Target, the ABM domain of the 42.8 kDa whiE locus protein from Streptomyces coelicolor: VRVVLMLDVHDGMQQEFLDAYERIRDRVAAVPGHVSDQLCQSLENPTQWLLTSEWESAAPFLAWVNSDEHLDTVEPLATCVRDTHSLRYSVL

Starting design, an 88-residue minibinder: DIREKLLKEVFLFELMIYMISDHGVYSEKYLKRLKESLKFLKENKDFLDEDILKEMKDLAKRKKSLSSEDHSEANKVFKEFKKFAKEQ

Folding the sequences together gives this model.
């Protein structure tokens, strides 16, 4: 499963967002079923970011987002983002 | 700075609502945090400037209700948030 998070990072918080992502990525990489992620910033609109990740299947992804640890882990990122839209794809 | 903290609480509240609506996330931890965030906004309403209020009102417009019966208590908190934002 590929998860695509489309994020609007607040103008004044882009460096804080990037720093927060770097602090937590090793923890997320250790989550069972996590394969990879990439953080991307739009070349056309600097407030538009993508956090794309691959998971072995939907089950470990849903287990992660429903875990007690998830909210605490993502909170530093979340406080920098004023809009979130999530898309999920099967990997063929 | 209290204004920065308030703005960050609005952003966090928005994420929690999206996680519930888009991924079906529901836990006592999310519900508790939603309630804490709304309480913090209400307790500090005198510091909600026009920029923070705009973000709150934009959130209130983008998400009208949570669709799942499993989210009934979170939906109550979101309804209270919308009412509070409108009254400011």
């Amino acid at each position: 499963v590929r998860v695509v998070l489309m994020l609007d990072v607040h103008d004044g918080m882009q460096q804080e967002f990037l720093d927060a992502y770097e602090r937590i990525r090793d923890r997320v990489a250790a989550v069972p079923g996590h394969v990879s992620d990439q953080l991307c910033q739009s070349l056309e609109n600097p407030t538009q970011w993508l956090l794309t990740s691959e998971w072995e299947s939907a089950a470990p992804f849903l287990a992660w987002v429903n875990s007690d640890e998830h909210l605490d882990t993502v909170e530093p990122l979340a406080t920098c983002v004023r809009d979130t839209h999530s898309l999920r794809y099967s990997v063929l | 700075d209290i204004r920065e903290k308030l703005l960050k609480e609005v952003f966090l509240f928005e994420l929690m609502i999206y996680m519930i609506s888009d991924h079906g996330v529901y836990s006592e931890k999310y519900l508790k945090r939603l309630k804490e965030s709304l309480k913090f906004l209400k307790e500090n309403k005198d510091f909600l400037d026009e920029d923070i209020l705009k973000e709150m009102k934009d959130l209130a417009k983008r998400k009208k209700s949570l669709s799942s019966e499993d989210h009934s208590e979170a939906n109550k908190v979101f309804k209270e948030f919308k009412k509070f934002a409108k009254e400011q």

The site includes target helix residues such as V65, L71, E75 and A78, a strand running from R82 to R88, and a patch around H10, M13 and E16. The binder meets it mainly through helices 1 and 2. All structures and binding outcomes here are computed; none comes from an experiment. Each mutant is made from and compared with the baseline, the best design so far.

What does R33H do in binder helix 2?

Result: It ranks far worse and is dropped. R33 lies against target L71 and forms a salt bridge with target E75. The mutant cannot be placed reliably, so a poor fit of the shorter, mostly neutral histidine is only an inference.

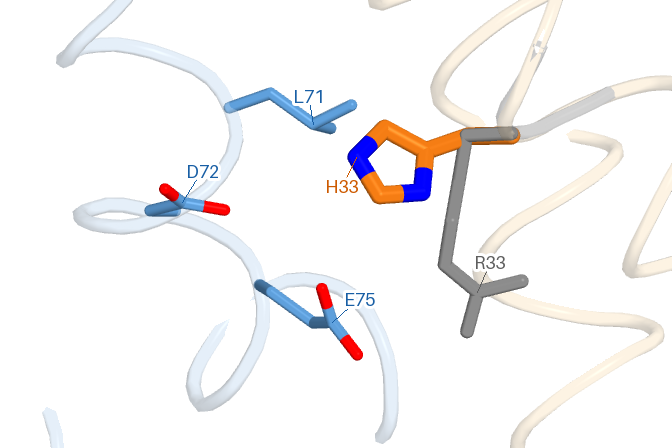
R33H overlaid on the baseline pose near target L71, D72 and E75, with the old side chain gray, the new one orange and target residues blue. Each close-up shows one of several predicted models, with close polar atoms joined by dashes; the text counts only contacts that most of the models share.

How does Y30G, also in helix 2, fare?

Result: The calculation strongly disfavors it, and the baseline stands. Y30 hydrogen-bonds to target H70 and rests on target L71, whereas the mutant has no dependable pose. Glycine may both leave a gap and loosen the helix.

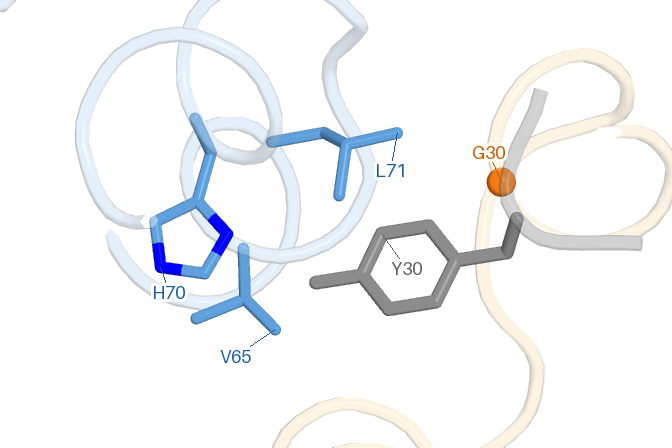
Y30G beside target V65, H70 and L71.

What follows from L15W in helix 1?

Result: The predicted effect is positive, and this becomes the baseline. Leucine contacts target A78; tryptophan also reaches target L5, V74, V81 and T84, probably filling a largely hydrophobic hollow. Elsewhere, binder E14, D22 and Y26 gain hydrogen bonds to the target.

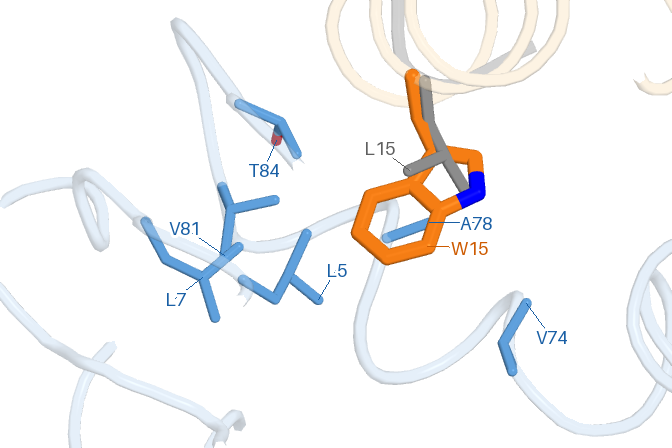
L15W among target L5, L7, V74, A78, V81 and T84.

How does E14A+Y18D, in helix 1, compare?

Result: It ranks better, and both substitutions carry forward. A14 gives up glutamate's hydrogen bond to the target D83 backbone and only grazes target R82. Where tyrosine made little contact, D18 meets target T84 and hydrogen-bonds to its backbone. That may outweigh the like charge of nearby target D83, but neither substitution is tested alone.

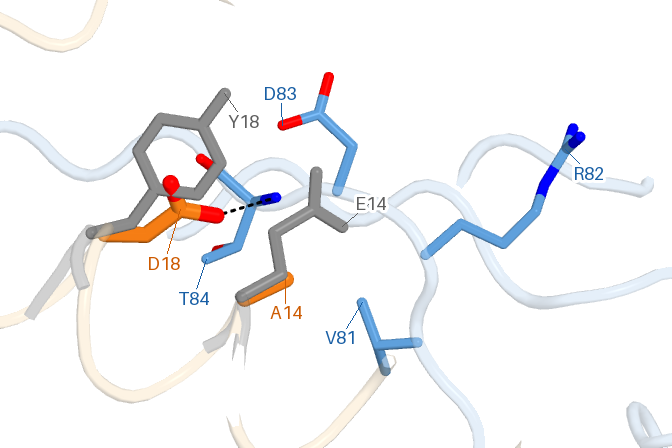
E14A+Y18D along target V81, R82, D83 and T84.

What is the effect of L7V in binder helix 1?

Result: The ranking is about the same, so leucine stays. In this baseline it leans on target M13, which the shorter valine scarcely reaches. That contact appears to matter little.

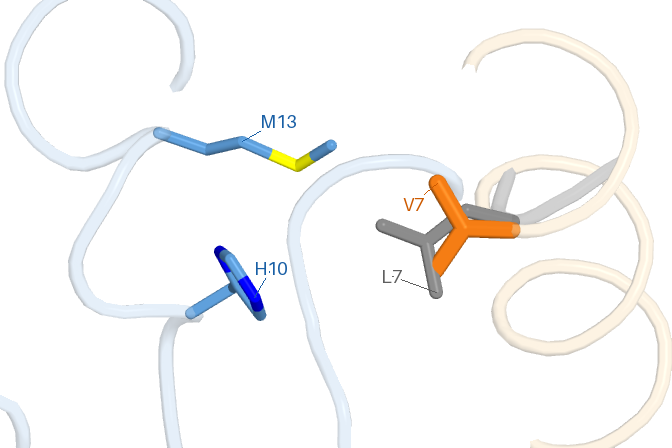
L7V near target H10 and M13.

What happens with D1G+Y26K, at the N-terminus and in the loop after helix 1?

Result: The pair is predicted to stabilize the complex and becomes the baseline. Position 1 has no lasting target contact either way, and K26 keeps the hydrogen bond from its backbone to target N66. Binder H23 regains a hydrogen bond to target R88 that was lost with E14A+Y18D, but contacts at the substituted positions do not explain the gain.

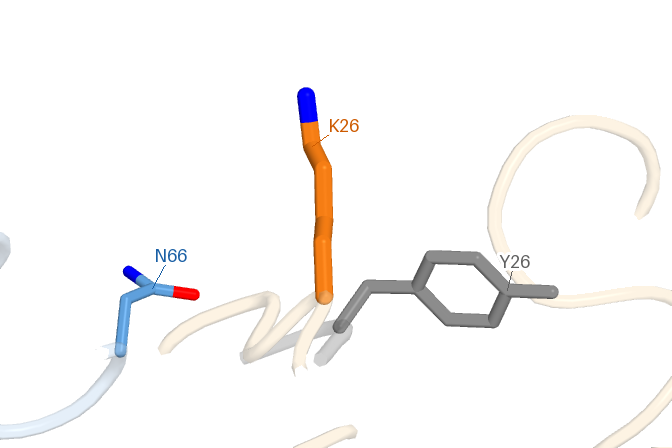
Y26K beside target N66.

Where does L7V+K8L, in helix 1, rank?

Result: It ranks far worse and is set aside. K8 lies against target M13 and T79 and pairs with target E16, while binder L7 now contacts target H10; the mutant's placement is uncertain. Since L7V alone was neutral on an earlier baseline, losing the long, charged lysine is the likelier cause.

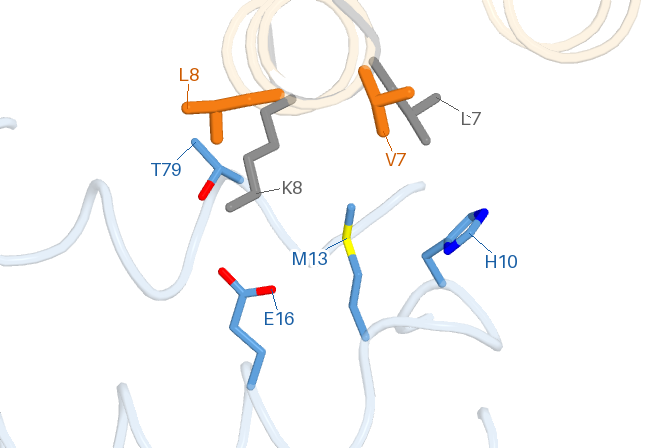
L7V+K8L overlaid on the baseline pose near target H10, M13, E16 and T79.

What does D22E+H23N do at the end of helix 1?

Result: The predicted effect is neutral, and the baseline holds. E22 keeps the hydrogen bond to the target S86 backbone and adds others to target H85 and R88. Like histidine, N23 touches target F61 and hydrogen-bonds to target S86 and R88, suggesting that similar polar groups can serve here.

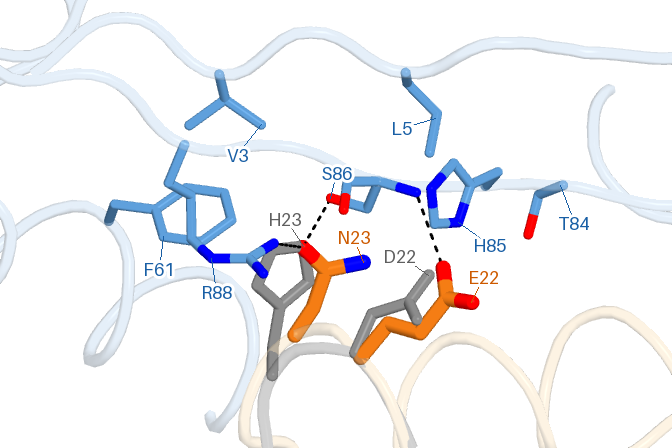
D22E+H23N near target F61, H85, S86 and R88.

How does R33K+K64E, in helix 2 and a later loop, fare?

Result: It ranks level with the baseline and is not kept. K33 retains contact with target L71 but loses the salt bridge to target E75, so that bridge seems dispensable. E64 loses only lysine's faint contact with target D83 and T84.

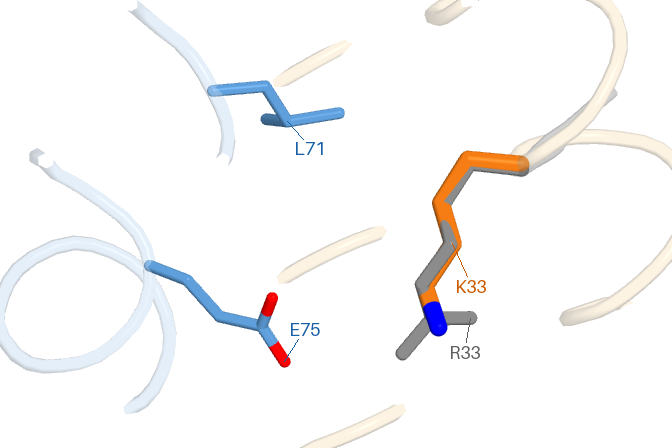
R33K beside target L71 and E75.

What about V25K+R33I, in the loop after helix 1 and in helix 2?

Result: The calculation disfavors the pair, which is dropped. I33 still meets target L71 but cannot pair with target E75. K25 keeps valine's contact with target V65, hydrogen-bonds to its backbone and reaches target N66, while binder K26 and K29 lose hydrogen bonds to target N66 and D68. A shifted loop could be responsible, as could isoleucine's lower helix preference.

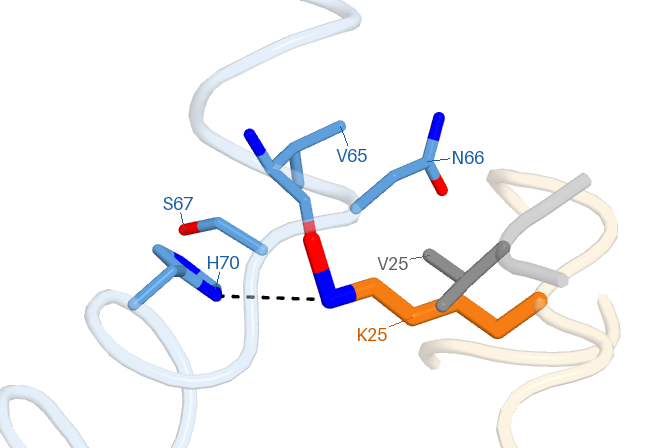
V25K near target V65, N66, S67 and H70.

How does Y30L+E55Q, in helices 2 and 3, compare?

Result: Predicted stability hardly changes, and the baseline remains. L30 loses the hydrogen bond to target H70 and only brushes target L71, while uncharged Q55 gives up a salt bridge with target R82. Neither polar interaction appears essential.

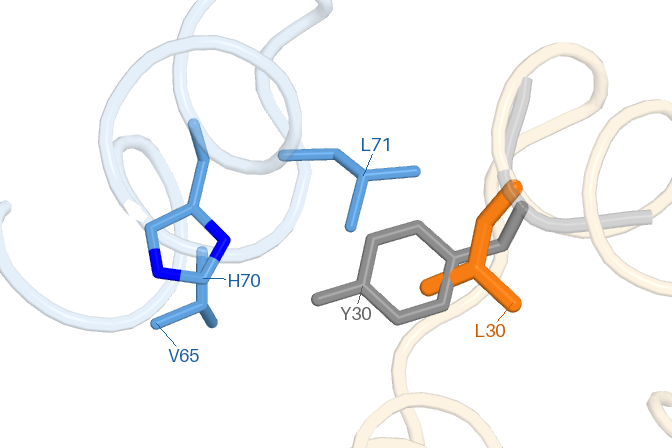
Y30L beside target V65, H70 and L71.

What is the effect of F11K in helix 1?

Result: It is predicted to destabilize the complex greatly and is discarded. Phenylalanine spans target H10, M13 and T79 through R82, whereas lysine contacts only target T79. Binder K8 also loses its hold on target M13 and E16. A flexible, positive side chain probably suits this patch beside target R82 poorly.

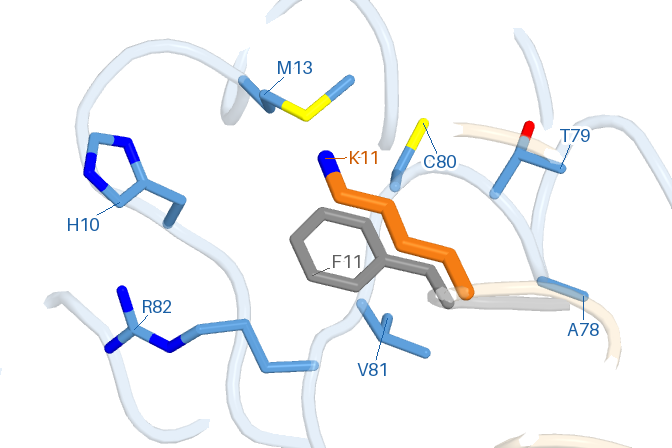
F11K among target H10, M13 and A78 through R82.

What follows from A14G in helix 1?

Result: The calculation has no clear preference, so alanine stays. Its light contact with target R82 disappears, as does the salt bridge from binder D58 to that arginine. Binder K54 also ceases to sit near the arginine's like charge, which may compensate.

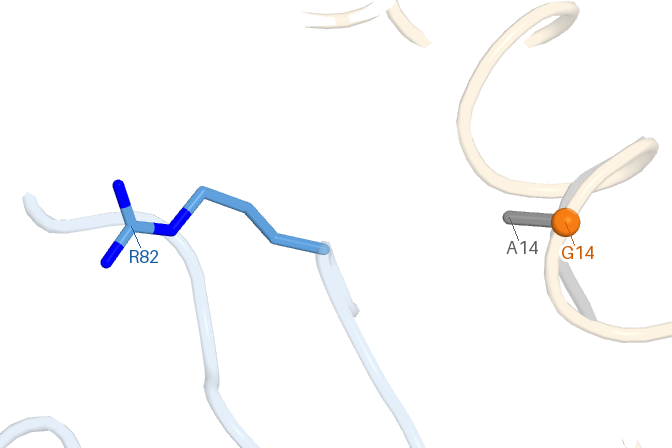
A14G beside target R82.

Where does F11Q+Y30N, in helices 1 and 2, rank?

Result: It ranks about equally and is not adopted. Q11 preserves contact with target H10, T79, V81 and R82 and adds a hydrogen bond to the T79 backbone, which may explain why it is tolerated where lysine is not. N30 loses the bond to target H70 but still rests on target L71.

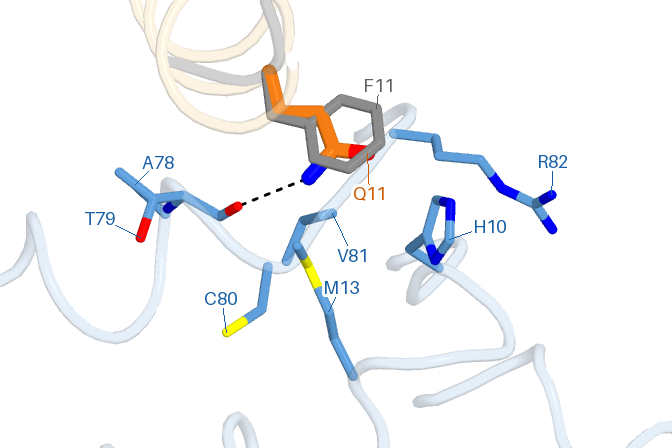
F11Q among target H10, M13 and A78 through R82.

What does S27F+K29R do where the loop enters helix 2?

Result: The predicted effect is negative, and the baseline stands. Serine only skims target N66, while F27 lies against target V65 and N66. R29 keeps the salt bridge with target D72 but loses lysine's contact with target D68, including a hydrogen bond to its backbone. Either that loss or the added bulk in the loop could be the cause.

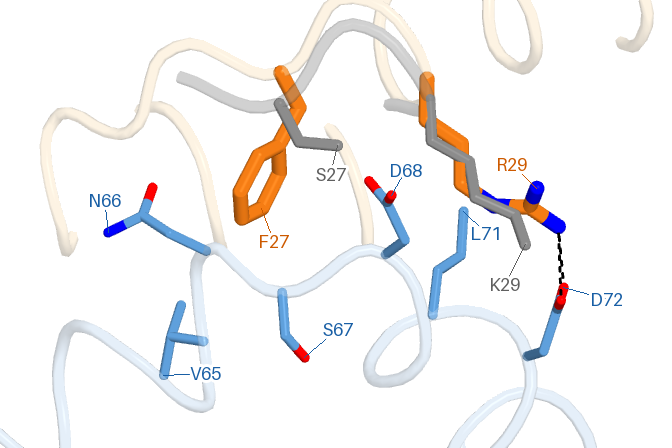
S27F+K29R near target V65, N66, D68 and D72.

How does L7E+Y30F, in binder helices 1 and 2, fare?

Result: The ranking barely moves, and neither substitution is kept. E7 hydrogen-bonds to target H10, which leucine simply touched. F30 lacks the hydroxyl for bonding to target H70 but sits against target H70 and L71, again suggesting that this bond is optional.

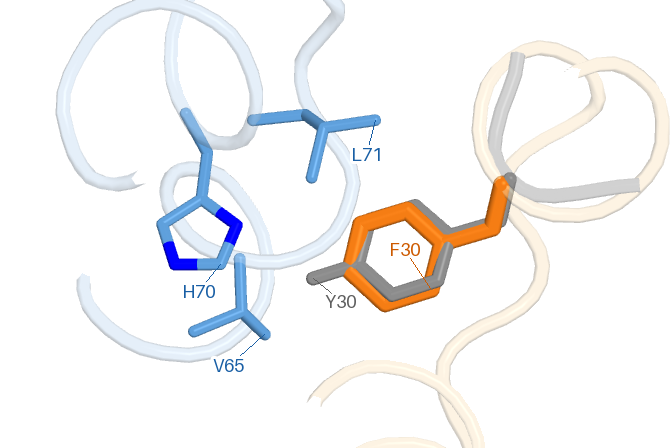
Y30F beside target V65, H70 and L71.

What happens with K26A in the loop after helix 1?

Result: The predicted effect is negligible, and lysine stays. The hydrogen bond to target N66 comes from the binder backbone and survives with alanine, so the lysine side chain seems to add little.

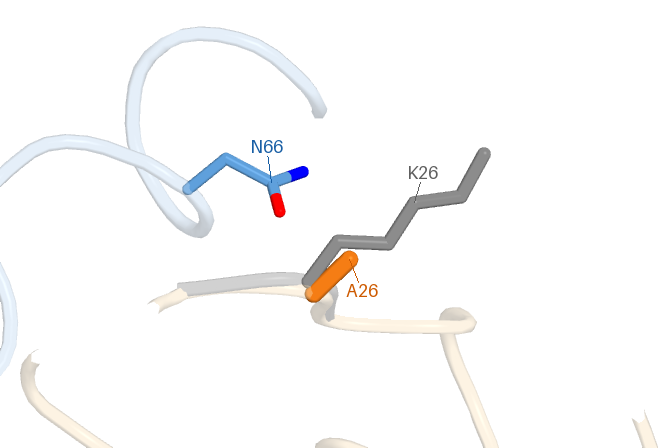
K26A beside target N66.

The best design overall carries D1G+E14A+L15W+Y18D+Y26K, ranks far better than the start and has a confidently predicted interface.

Its sequence: GIREKLLKEVFLFAWMIDMISDHGVKSEKYLKRLKESLKFLKENKDFLDEDILKEMKDLAKRKKSLSSEDHSEANKVFKEFKKFAKEQ

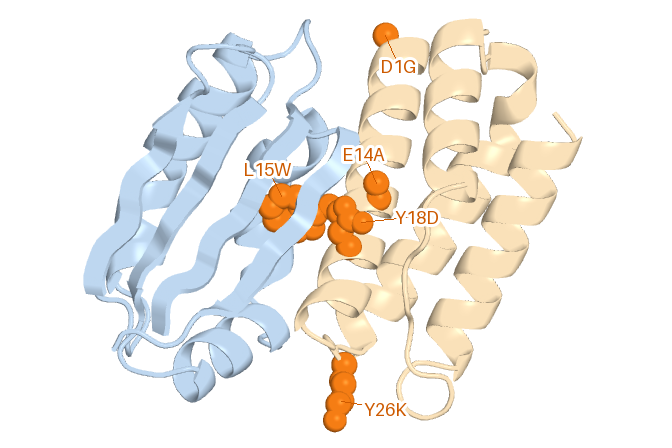
The final complex, with the target pale blue, the binder pale orange and side chains that differ from the start as orange spheres.

Against this target, the predictions favor an interface built on binder helix 1. Position 15 does better with a large aromatic, tryptophan, reaching target L5, L7, V74, A78, V81 and T84. Position 11 suits a neutral side chain that covers the patch from target H10 to R82: phenylalanine, or glutamine in the pairing tested. Lysine is favored at position 8, beside target E16. Along the target strand, the favored design has hydrogen-bonding side chains at binder positions 18, 22 and 23, with a small residue at 14.

In helix 2, the predictions favor keeping K29 near target D68 and D72, a side chain at position 30 facing target L71, and arginine or lysine at 33. Binder positions 7 and 26 tolerate variety. The substitutions to avoid are F11K, Y30G, R33H and probably K8L, along with the pairs V25K+R33I and S27F+K29R.